# Tracing a nanobody's interface with a Tox-REase-5 domain protein

The target is the Tox-REase-5 domain-containing protein of Neisseria weixii: MSVADSSRDSIVPALVYNNPDSNGNHFVKFDGYEILPDGTVQLIDSKTQLPLWSETTQRSTALNLERVANAVKQNPNFKVMYEFPDETSRNDAFEFIRDSGFAKQIQTRVRE

The starting binder is a nanobody, numbered sequentially along its chain: EVQLVESGGGLVQAGGSLRLSCVASGINSSMFAMAWYRQPPGNERDWVATIVGDETRYADSVKGRFTVSRDNAKNTLYLQMNSLEPEDTATYYCWDMIRNIWGQGTLVTVSS

Folding the sequences together gives this model.
């Protein structure tokens, strides 16, 4: 389920999901949204790069991706797009997302 | 528990206009992410229009003729249909994308 709050500055959409490791509602926030040509809604998060420089950051990043993927699975009416400033950062992220098993839930593109 | 009830359908001559309404009852909601779909006789459900916050998008077949709007004070989603064509004949449904609930539909018949 998406939770959005309208304001003068922007709408900050979020996906609500259940985390089996803890009680209560959990949220993944996004920078924005767009309506795709087929009428579906895509949530957008704008990133510089995924933190992948050490084994510890890679594990932490994979846990964060798992949370986002779970939120997407529980909110199938919405799609998620990660945006990156260049093809290098996008491709590094894509490979890690794919290798972590979340390519179906989290798409990537270069920010225009 | 939220229910969506469409109304405003009926028989209209080609070139005419209709305004459909979709009223949300039950828990007060903003109707933040909503869509109109239609099902022509003997066919699958086709996307018509989506509204998220203040942003709208339309299927190419209805662009320029149909307008989606929302009145949050009345918990009502509207579809203004102008310049109707026989191909617009269908049962029209509203969809609350956040709650994933559909209305029961309202039949629009456009005669030539």
């Amino acid at each position: 389920m998406s939770v959005a709050d309208s304001s003068r500055d922007s709408i900050v959409p979020a996906l609500v999901y259940n985390n089996p490791d803890s009680n209560g509602n959990h949220f993944v926030k996004f920078d924005g949204y767009e309506i795709l040509p087929d009428g579906t809604v895509q949530l957008i998060d704008s990133k510089t790069q995924l933190p992948l420089w050490s084994e510890t950051t890679q594990r932490s990043t994979a846990l964060n991706l798992e949370r986002v993927a779970n939120a997407v699975k529980q909110n199938p009416n919405f799609k998620v797009m990660y945006e990156f400033p260049d093809e290098t950062s996008r491709n590094d992220a894509f490979e890690f997302i794919r290798d972590s098993g979340f390519a179906k839930q989290i798409q990537t593109r270069v920010r225009e | 528990e939220v229910q969506l009830v469409e109304s405003g359908g009926g028989l209209v001559q080609a070139g005419g206009s209709l305004r459909l309404s979709c009223v949300a009852s039950g828990i007060n909601s903003s109707m933040f992410a909503m869509a109109w779909y239609r099902q022509p006789p003997g066919n699958e459900r086709d996307w018509v229009a989506t509204i998220v916050g203040d942003e709208t998008r339309y299927a190419d077949s209805v662009k320029g003729r149909f307008t989606v709007s929302r009145d949050n004070a009345k918990n009502t989603l509207y579809l203004q249909m102008n310049s109707l064509e026989p191909e617009d004949t269908a049962t029209y449904y509203c969809w609350d994308m956040i709650r994933n609930i559909w209305g029961q539909g309202t039949l629009v018949t456009v005669s030539s």

All structures here are computed, as is every judgment that a change strengthens, weakens or preserves binding; nothing is measured.

## CDR2 along the target's Y33 and I35

The first mutant combines V52L and G53E in the binder's CDR2. V52 packs against the target's Y33, I35 and V41, and its backbone hydrogen-bonds to Y33, while G53 only grazes the target's I11 and Y33. With these changes, predicted affinity drops steeply below that of the starting design. No reliable bound structure emerges. Leucine may crowd a snug site, or glutamate may bring charge too near nonpolar side chains.

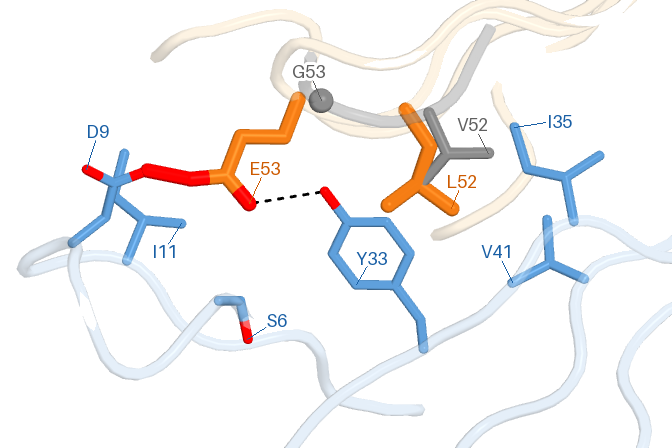
V52L and G53E near the target's I11, Y33, I35 and V41, with old side chains gray, new ones orange and target residues blue. The close-ups each come from a single predicted structure, whose polar contacts are dashed; the description keeps to bonds found in a majority of the models.

Next comes G53I alone, replacing the same glycine at the fringe of the target's I11 and Y33. The predicted effect is strongly favorable, and this mutant becomes the running best. I53 lies against the target's V3 and Y33. Glycine has no side chain to offer, so isoleucine probably helps by covering hydrophobic surface that was going unused.

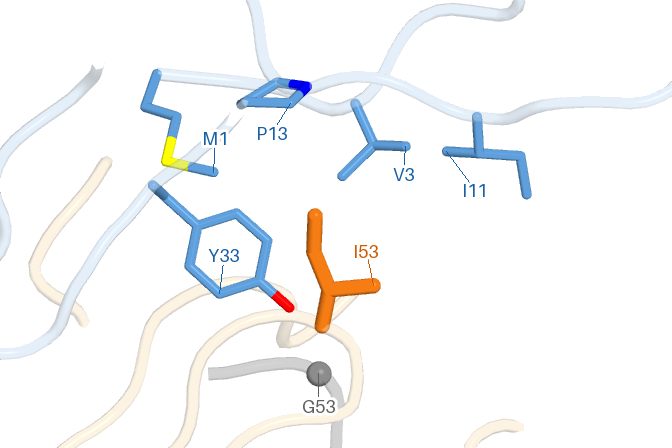
G53I near the target's M1, V3, I11, P13 and Y33.

V52R and E55I alter the valine held by the target's Y33, I35 and V41 and a CDR2 glutamate that now rests on Y33. Modelled engagement of the target wanes sharply, and both changes are dropped. The binder cannot be placed with confidence. A long, charged arginine in a hydrophobic site is the likelier culprit, although the pairing prevents a firm assignment.

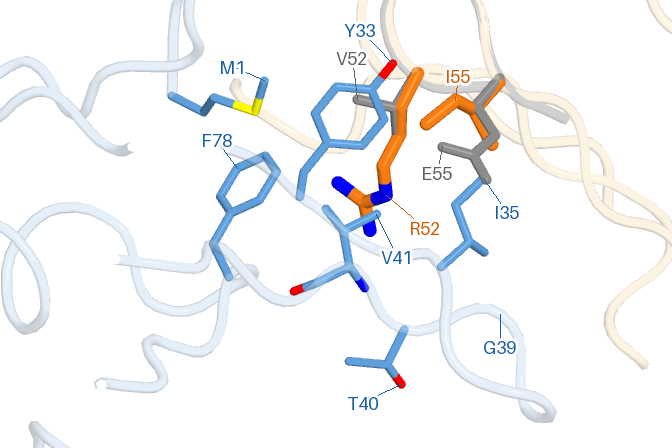
V52R and E55I overlaid on the earlier design's pose, near the target's Y33, I35 and V41.

T50G and R57Y change two more CDR2 residues. T50 touches the target's I35 and hydrogen-bonds to the backbone of G39; R57 hydrogen-bonds to the backbone of the target's I35 and lies along I35, L36 and P37. Computed binding places this mutant far below the running best. Its bound position is uncertain. Glycine cannot make a side-chain hydrogen bond and tyrosine lacks arginine's flexible reach, so two anchors may fail together.

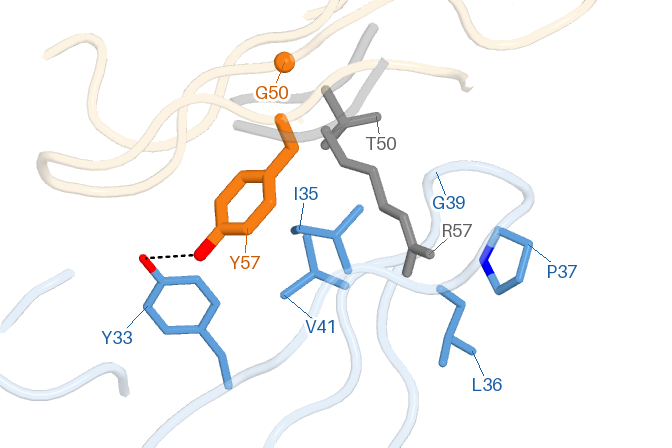
T50G and R57Y near the target's I35, L36, P37 and G39.

## Around the target's F78, G39 and I35

A33R in CDR1 comes with N100D in CDR3. In the running best, the binder's A33 touches the target's F78, and N100 hydrogen-bonds to the target's N77. Predicted affinity falls a long way, with no dependable complex to inspect. Arginine may not fit where a methyl group did, while aspartate loses asparagine's ability to donate a side-chain hydrogen bond. Either could be responsible.

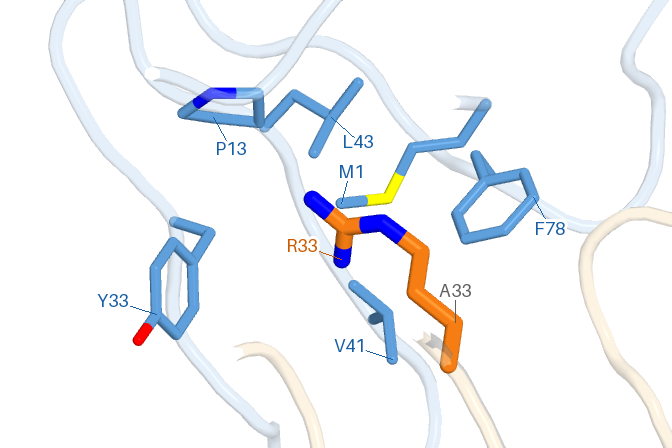
A33R overlaid on the earlier design's pose, near the target's Y33, V41 and F78.

T50L changes only the threonine that meets the target's I35 and the backbone of G39. The prediction is strongly unfavorable, and the model finds no convincing way to seat the binder. With one change, the blame falls on position 50. Leucine is larger and has no hydroxyl, so crowding and a lost hydrogen bond are both plausible causes.

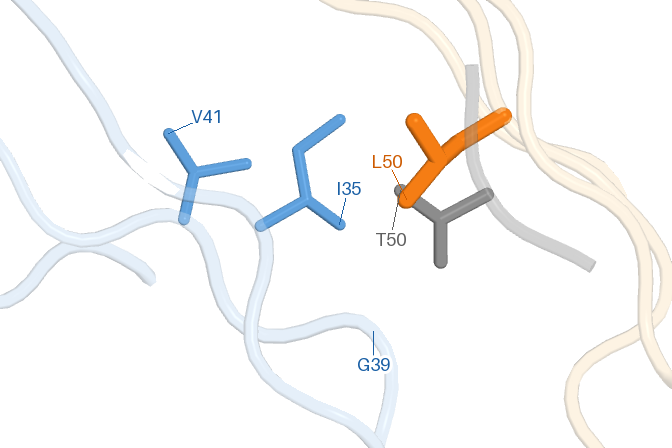
T50L near the target's I35, G39 and V41.

T50P and R57K revisit the residues that hydrogen-bond to the target's backbone at G39 and I35, respectively. Engagement is predicted to weaken greatly, and no trustworthy pose results. Lysine keeps the positive charge, but proline removes both a hydroxyl and a backbone NH and may distort the binder's strand. That makes proline the stronger suspect, though it is not tested alone.

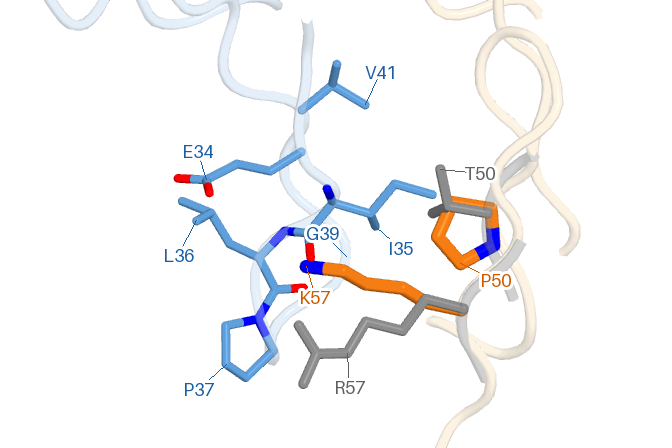
T50P and R57K overlaid on the earlier design's pose, near the target's I35, L36, P37 and G39.

R57Y now pairs with I98L. R57 runs along the target's I35 to P37, and I98, in CDR3, touches the target's M1 and F78. The prediction puts this mutant well beneath the running best.

The binder shifts. Y57 hydrogen-bonds to the target's Y33 and packs against Y33 and I35, L98 meets M1 and S2, and the binder's framework residue W47 gains contact with I35. Meanwhile, the binder's T50 loses the target's I35 and G39, and its A33 loses F78. The new contacts apparently cannot make up for those given up across the interface.

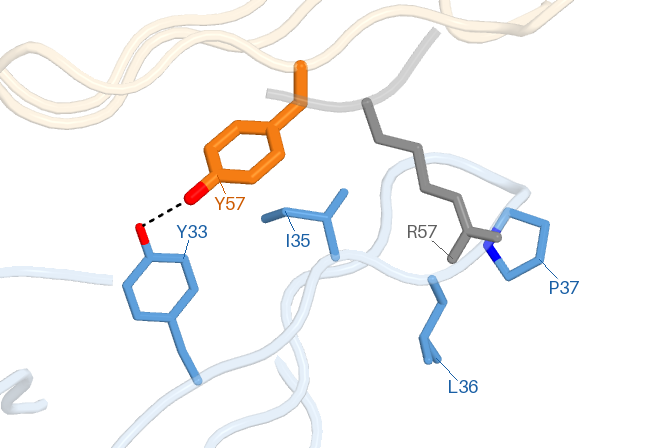
R57Y near the target's Y33, I35, L36 and P37.

## The target's N-terminus and the Y33 patch

F32N and I53F replace a CDR1 phenylalanine that touches the target's V3 and the isoleucine that covers V3 and Y33. Predicted affinity is essentially preserved, and the running best stays as it is. N32 only brushes the target's M1, whereas F53 spreads over M1, I11, P13 and Y33. A gain at one position may offset a loss at the other, or both changes may be nearly neutral.

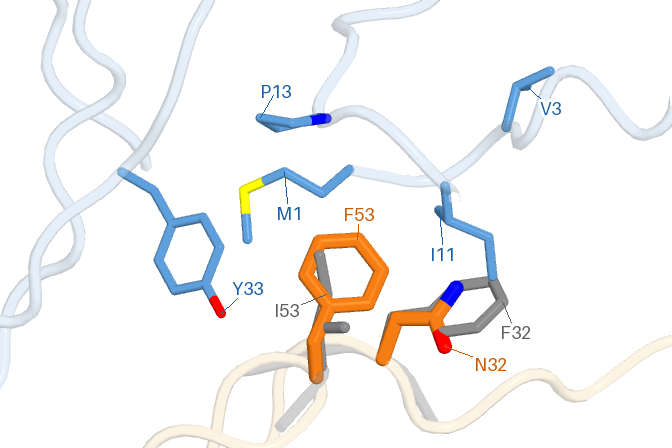
F32N and I53F near the target's M1, V3, I11, P13 and Y33.

V52T puts a hydroxyl in place of one methyl of the valine that contacts the target's Y33, I35 and V41. For predicted binding, this is highly unfavorable. No credible complex is found. Because threonine and valine have nearly the same shape, polarity is the likely problem: burying a hydroxyl is costly unless it finds a hydrogen-bond partner.

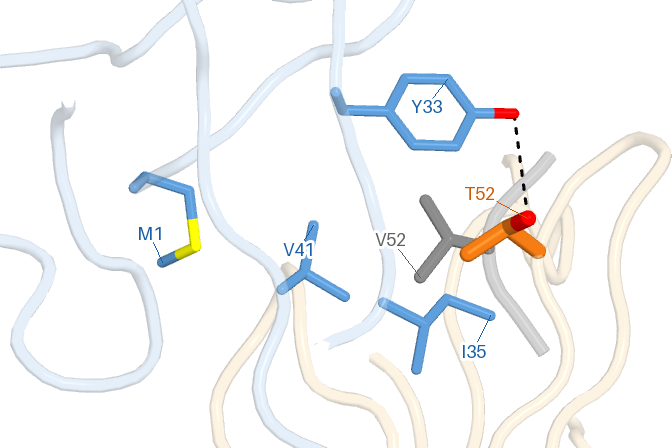
V52T near the target's M1, Y33, I35 and V41.

F32L and I98T change the binder residues that touch the target's V3 and its M1 and F78, respectively. Modelled engagement strengthens, and the mutant becomes the running best, carrying both changes alongside I53. L32 contacts the target's S2 and V3. T98 still packs against M1 and now hydrogen-bonds to its backbone, and the binder's V52 also reaches M1. The pair seems to fit the target's N-terminus better, though this comparison cannot divide the credit.

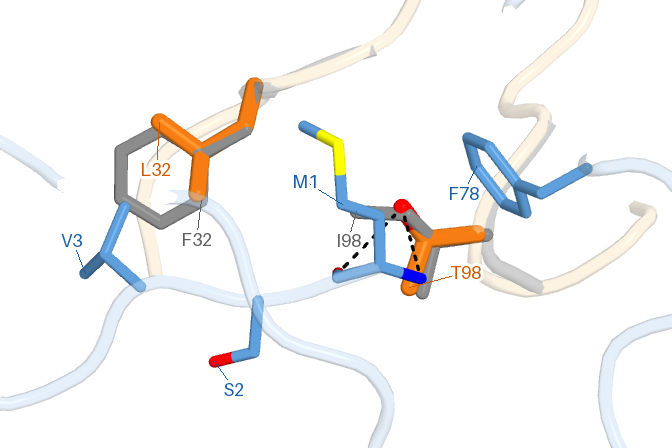
F32L and I98T near the target's M1, S2, V3 and F78.

L32F restores phenylalanine in place of the leucine on the target's S2 and V3, leaving T98 as it is. Computed binding ranks it below the running best, so leucine stays. F32 touches the same target residues, and the contacts therefore do not explain the difference. The reversal does show that leucine is preferred when T98 is present; it leaves T98's own contribution open.

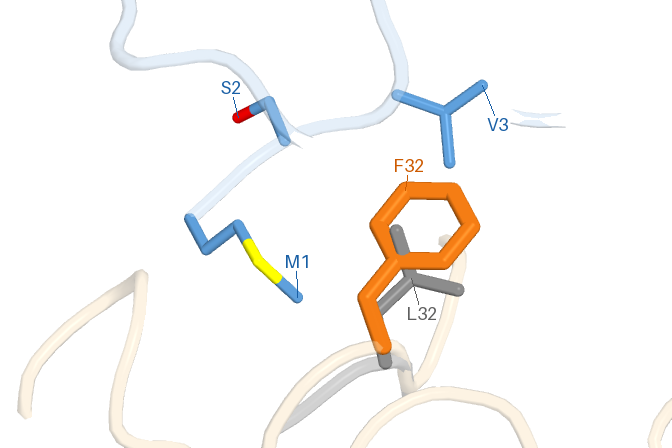
L32F near the target's M1, S2 and V3.

## The target's I35 to G39 stretch, N77 and F78

T50S and R57K make conservative changes to the two residues that pack against the target's I35 and hydrogen-bond to its backbone at G39 and I35. Predicted affinity slips. Both hydrogen bonds survive, but S50 no longer packs against I35, and K57 keeps I35 while losing L36 and P37. The binder's E55 picks up I35, evidently without compensating. The original pair probably matters for the surface it covers as well as for its hydrogen bonds.

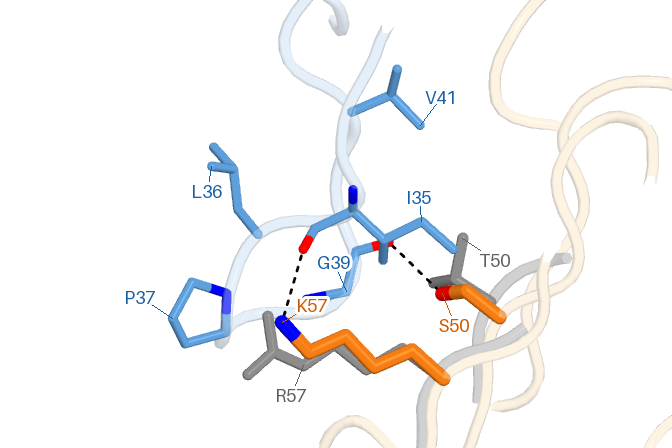
T50S and R57K near the target's I35, L36, P37 and G39.

E55L arrives with M97I. E55 rests on the target's Y33, while M97, in CDR3, touches the target's V41 and F78 and makes a backbone hydrogen bond to N77. The predicted effect is favorable, and both changes enter the running best.

L55 extends over the target's Y33, E34 and I35. I97 keeps N77 and F78 but gives up V41. Elsewhere, the binder's T98 gains contact with F78, and V52 loses its backbone hydrogen bond to Y33. Leucine plausibly suits this largely nonpolar surface better than a charged side chain, but neither change is isolated.

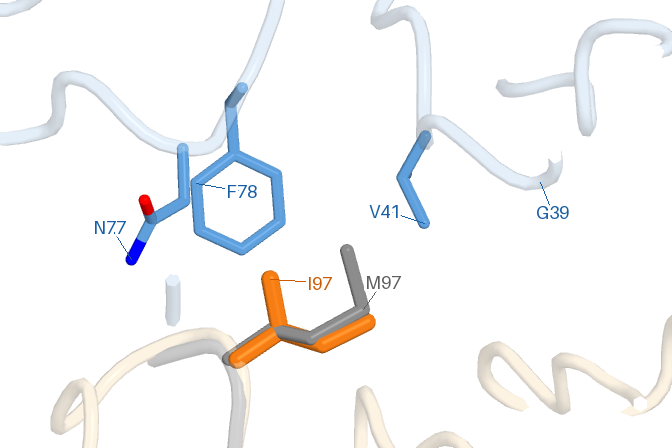
M97I near the target's V41, N77 and F78.

V52S replaces the valine now surrounded by the target's M1, Y33, I35 and V41. Predicted engagement fades markedly, leaving no well-defined bound structure. Serine is both smaller and more polar than valine. Taken with V52T, this suggests that the site needs a nonpolar side chain, and the mutants containing leucine or arginine give no encouragement to go larger.

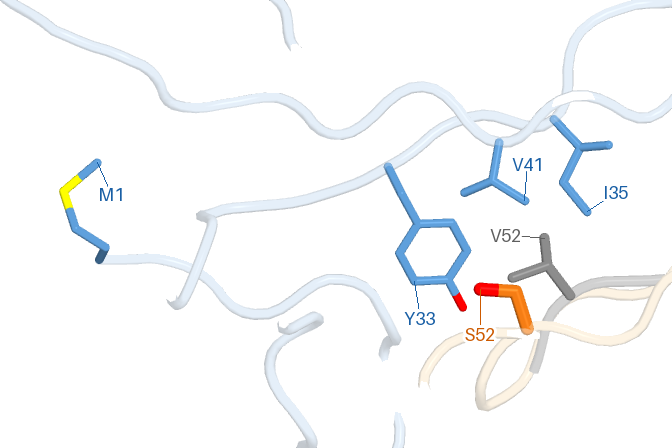
V52S near the target's M1, Y33, I35 and V41.

I97V trims a carbon from the residue that touches the target's F78 and hydrogen-bonds through its backbone to N77. The prediction places it about level with the running best, which keeps I97. V97 retains both interactions and also packs against N77. The extra carbon seems to matter little, perhaps because either branched side chain reaches F78 and the hydrogen bond belongs to the backbone.

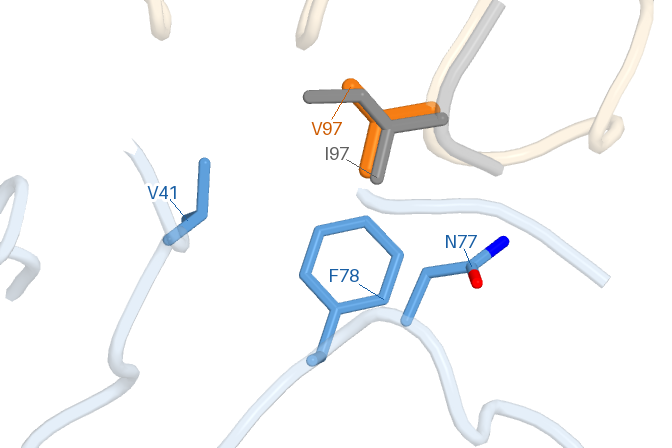
I97V near the target's V41, N77 and F78.

## CDR2 and CDR3 beside the target's M1, Y33 and I35

I53T and T98S change the isoleucine on the target's M1, V3 and Y33 and the threonine that touches M1 and F78 and hydrogen-bonds to the M1 backbone. Affinity is predicted to decline.

T53 packs against and hydrogen-bonds to the target's Y33 but leaves M1 and V3. S98 keeps threonine's contacts and adds packing and a hydrogen bond to the backbone at S2. The binder's L32 loses S2, and its D54 loses a hydrogen bond to Y33. Reduced hydrophobic cover at position 53 would fit the earlier gain from G53I, although S98 may share the blame.

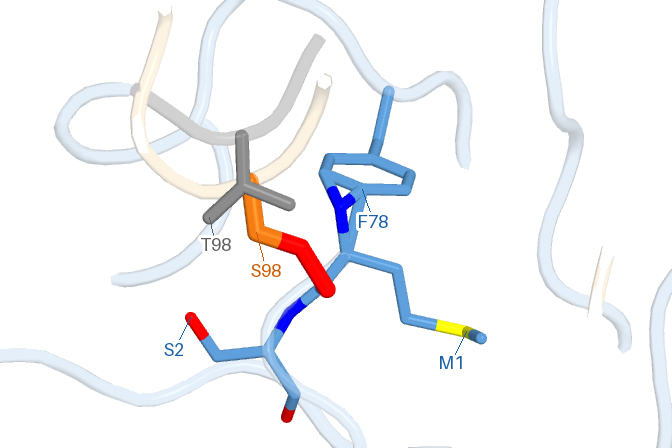
T98S near the target's M1, S2 and F78.

T50N and T56I change the threonine that meets the target's I35 and G39 and another CDR2 threonine that scarcely reaches I35. The predicted effect is severely unfavorable, and the binder's placement is unresolved. Asparagine can form hydrogen bonds, but its shape and reach differ from threonine's. Given the other results at position 50, T50N is the likelier cause, though T56I cannot be cleared.

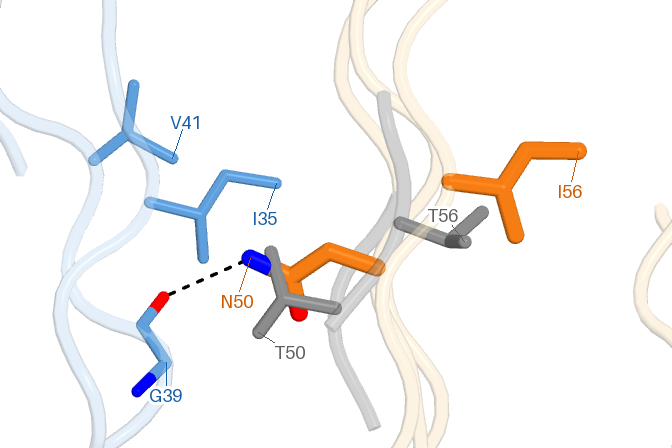
T50N and T56I near the target's I35, G39 and V41.

## The whole interface

The best design overall carries F32L, G53I, E55L, M97I and I98T. It is predicted to bind far better than the starting nanobody, with a confidently modelled interface.

Its sequence is: EVQLVESGGGLVQAGGSLRLSCVASGINSSMLAMAWYRQPPGNERDWVATIVIDLTRYADSVKGRFTVSRDNAKNTLYLQMNSLEPEDTATYYCWDITRNIWGQGTLVTVSS

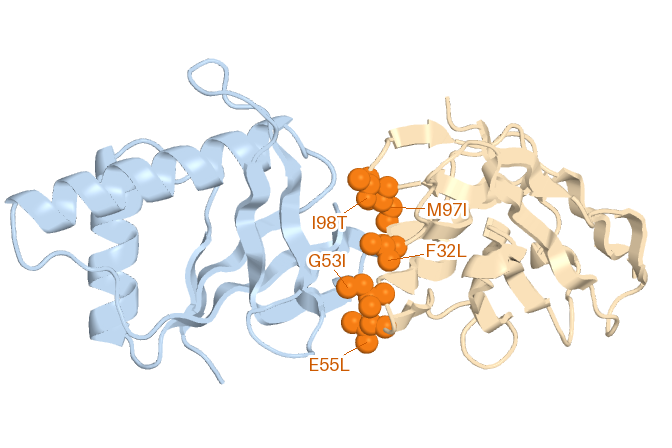
The final complex, with the target pale blue, the binder pale orange and side chains that differ from the start shown as orange spheres.

The predictions favor a hydrophobic CDR2 laid across the target's M1, V3, Y33, I35 and V41. Binder position 52 wants valine, and position 53 wants a substantial nonpolar side chain such as isoleucine, the clearest single gain. Leucine at 55 belongs to a favorable pair. Beside these, T50 and R57 combine packing with hydrogen bonds to the target's backbone at G39 and I35, and every mutant altering either is predicted to bind less well. The binder's W47 rests on the target's D38 and G39, although no mutant tests it.

At the target's N-terminus, the predictions favor leucine over phenylalanine at binder position 32, alongside a threonine at 98 that hydrogen-bonds to the M1 backbone. The target's N77 and F78 are met by the binder's W95, A33 and a branched hydrophobic residue at 97, where isoleucine and valine serve about equally.

The predictions argue against polar residues at binder position 52, replacing T50 or R57, and trading hydrophobic packing for extra hydrogen bonds. Bulky charged residues at binder positions 33 and 52 also look risky, though those were only tried together with other changes.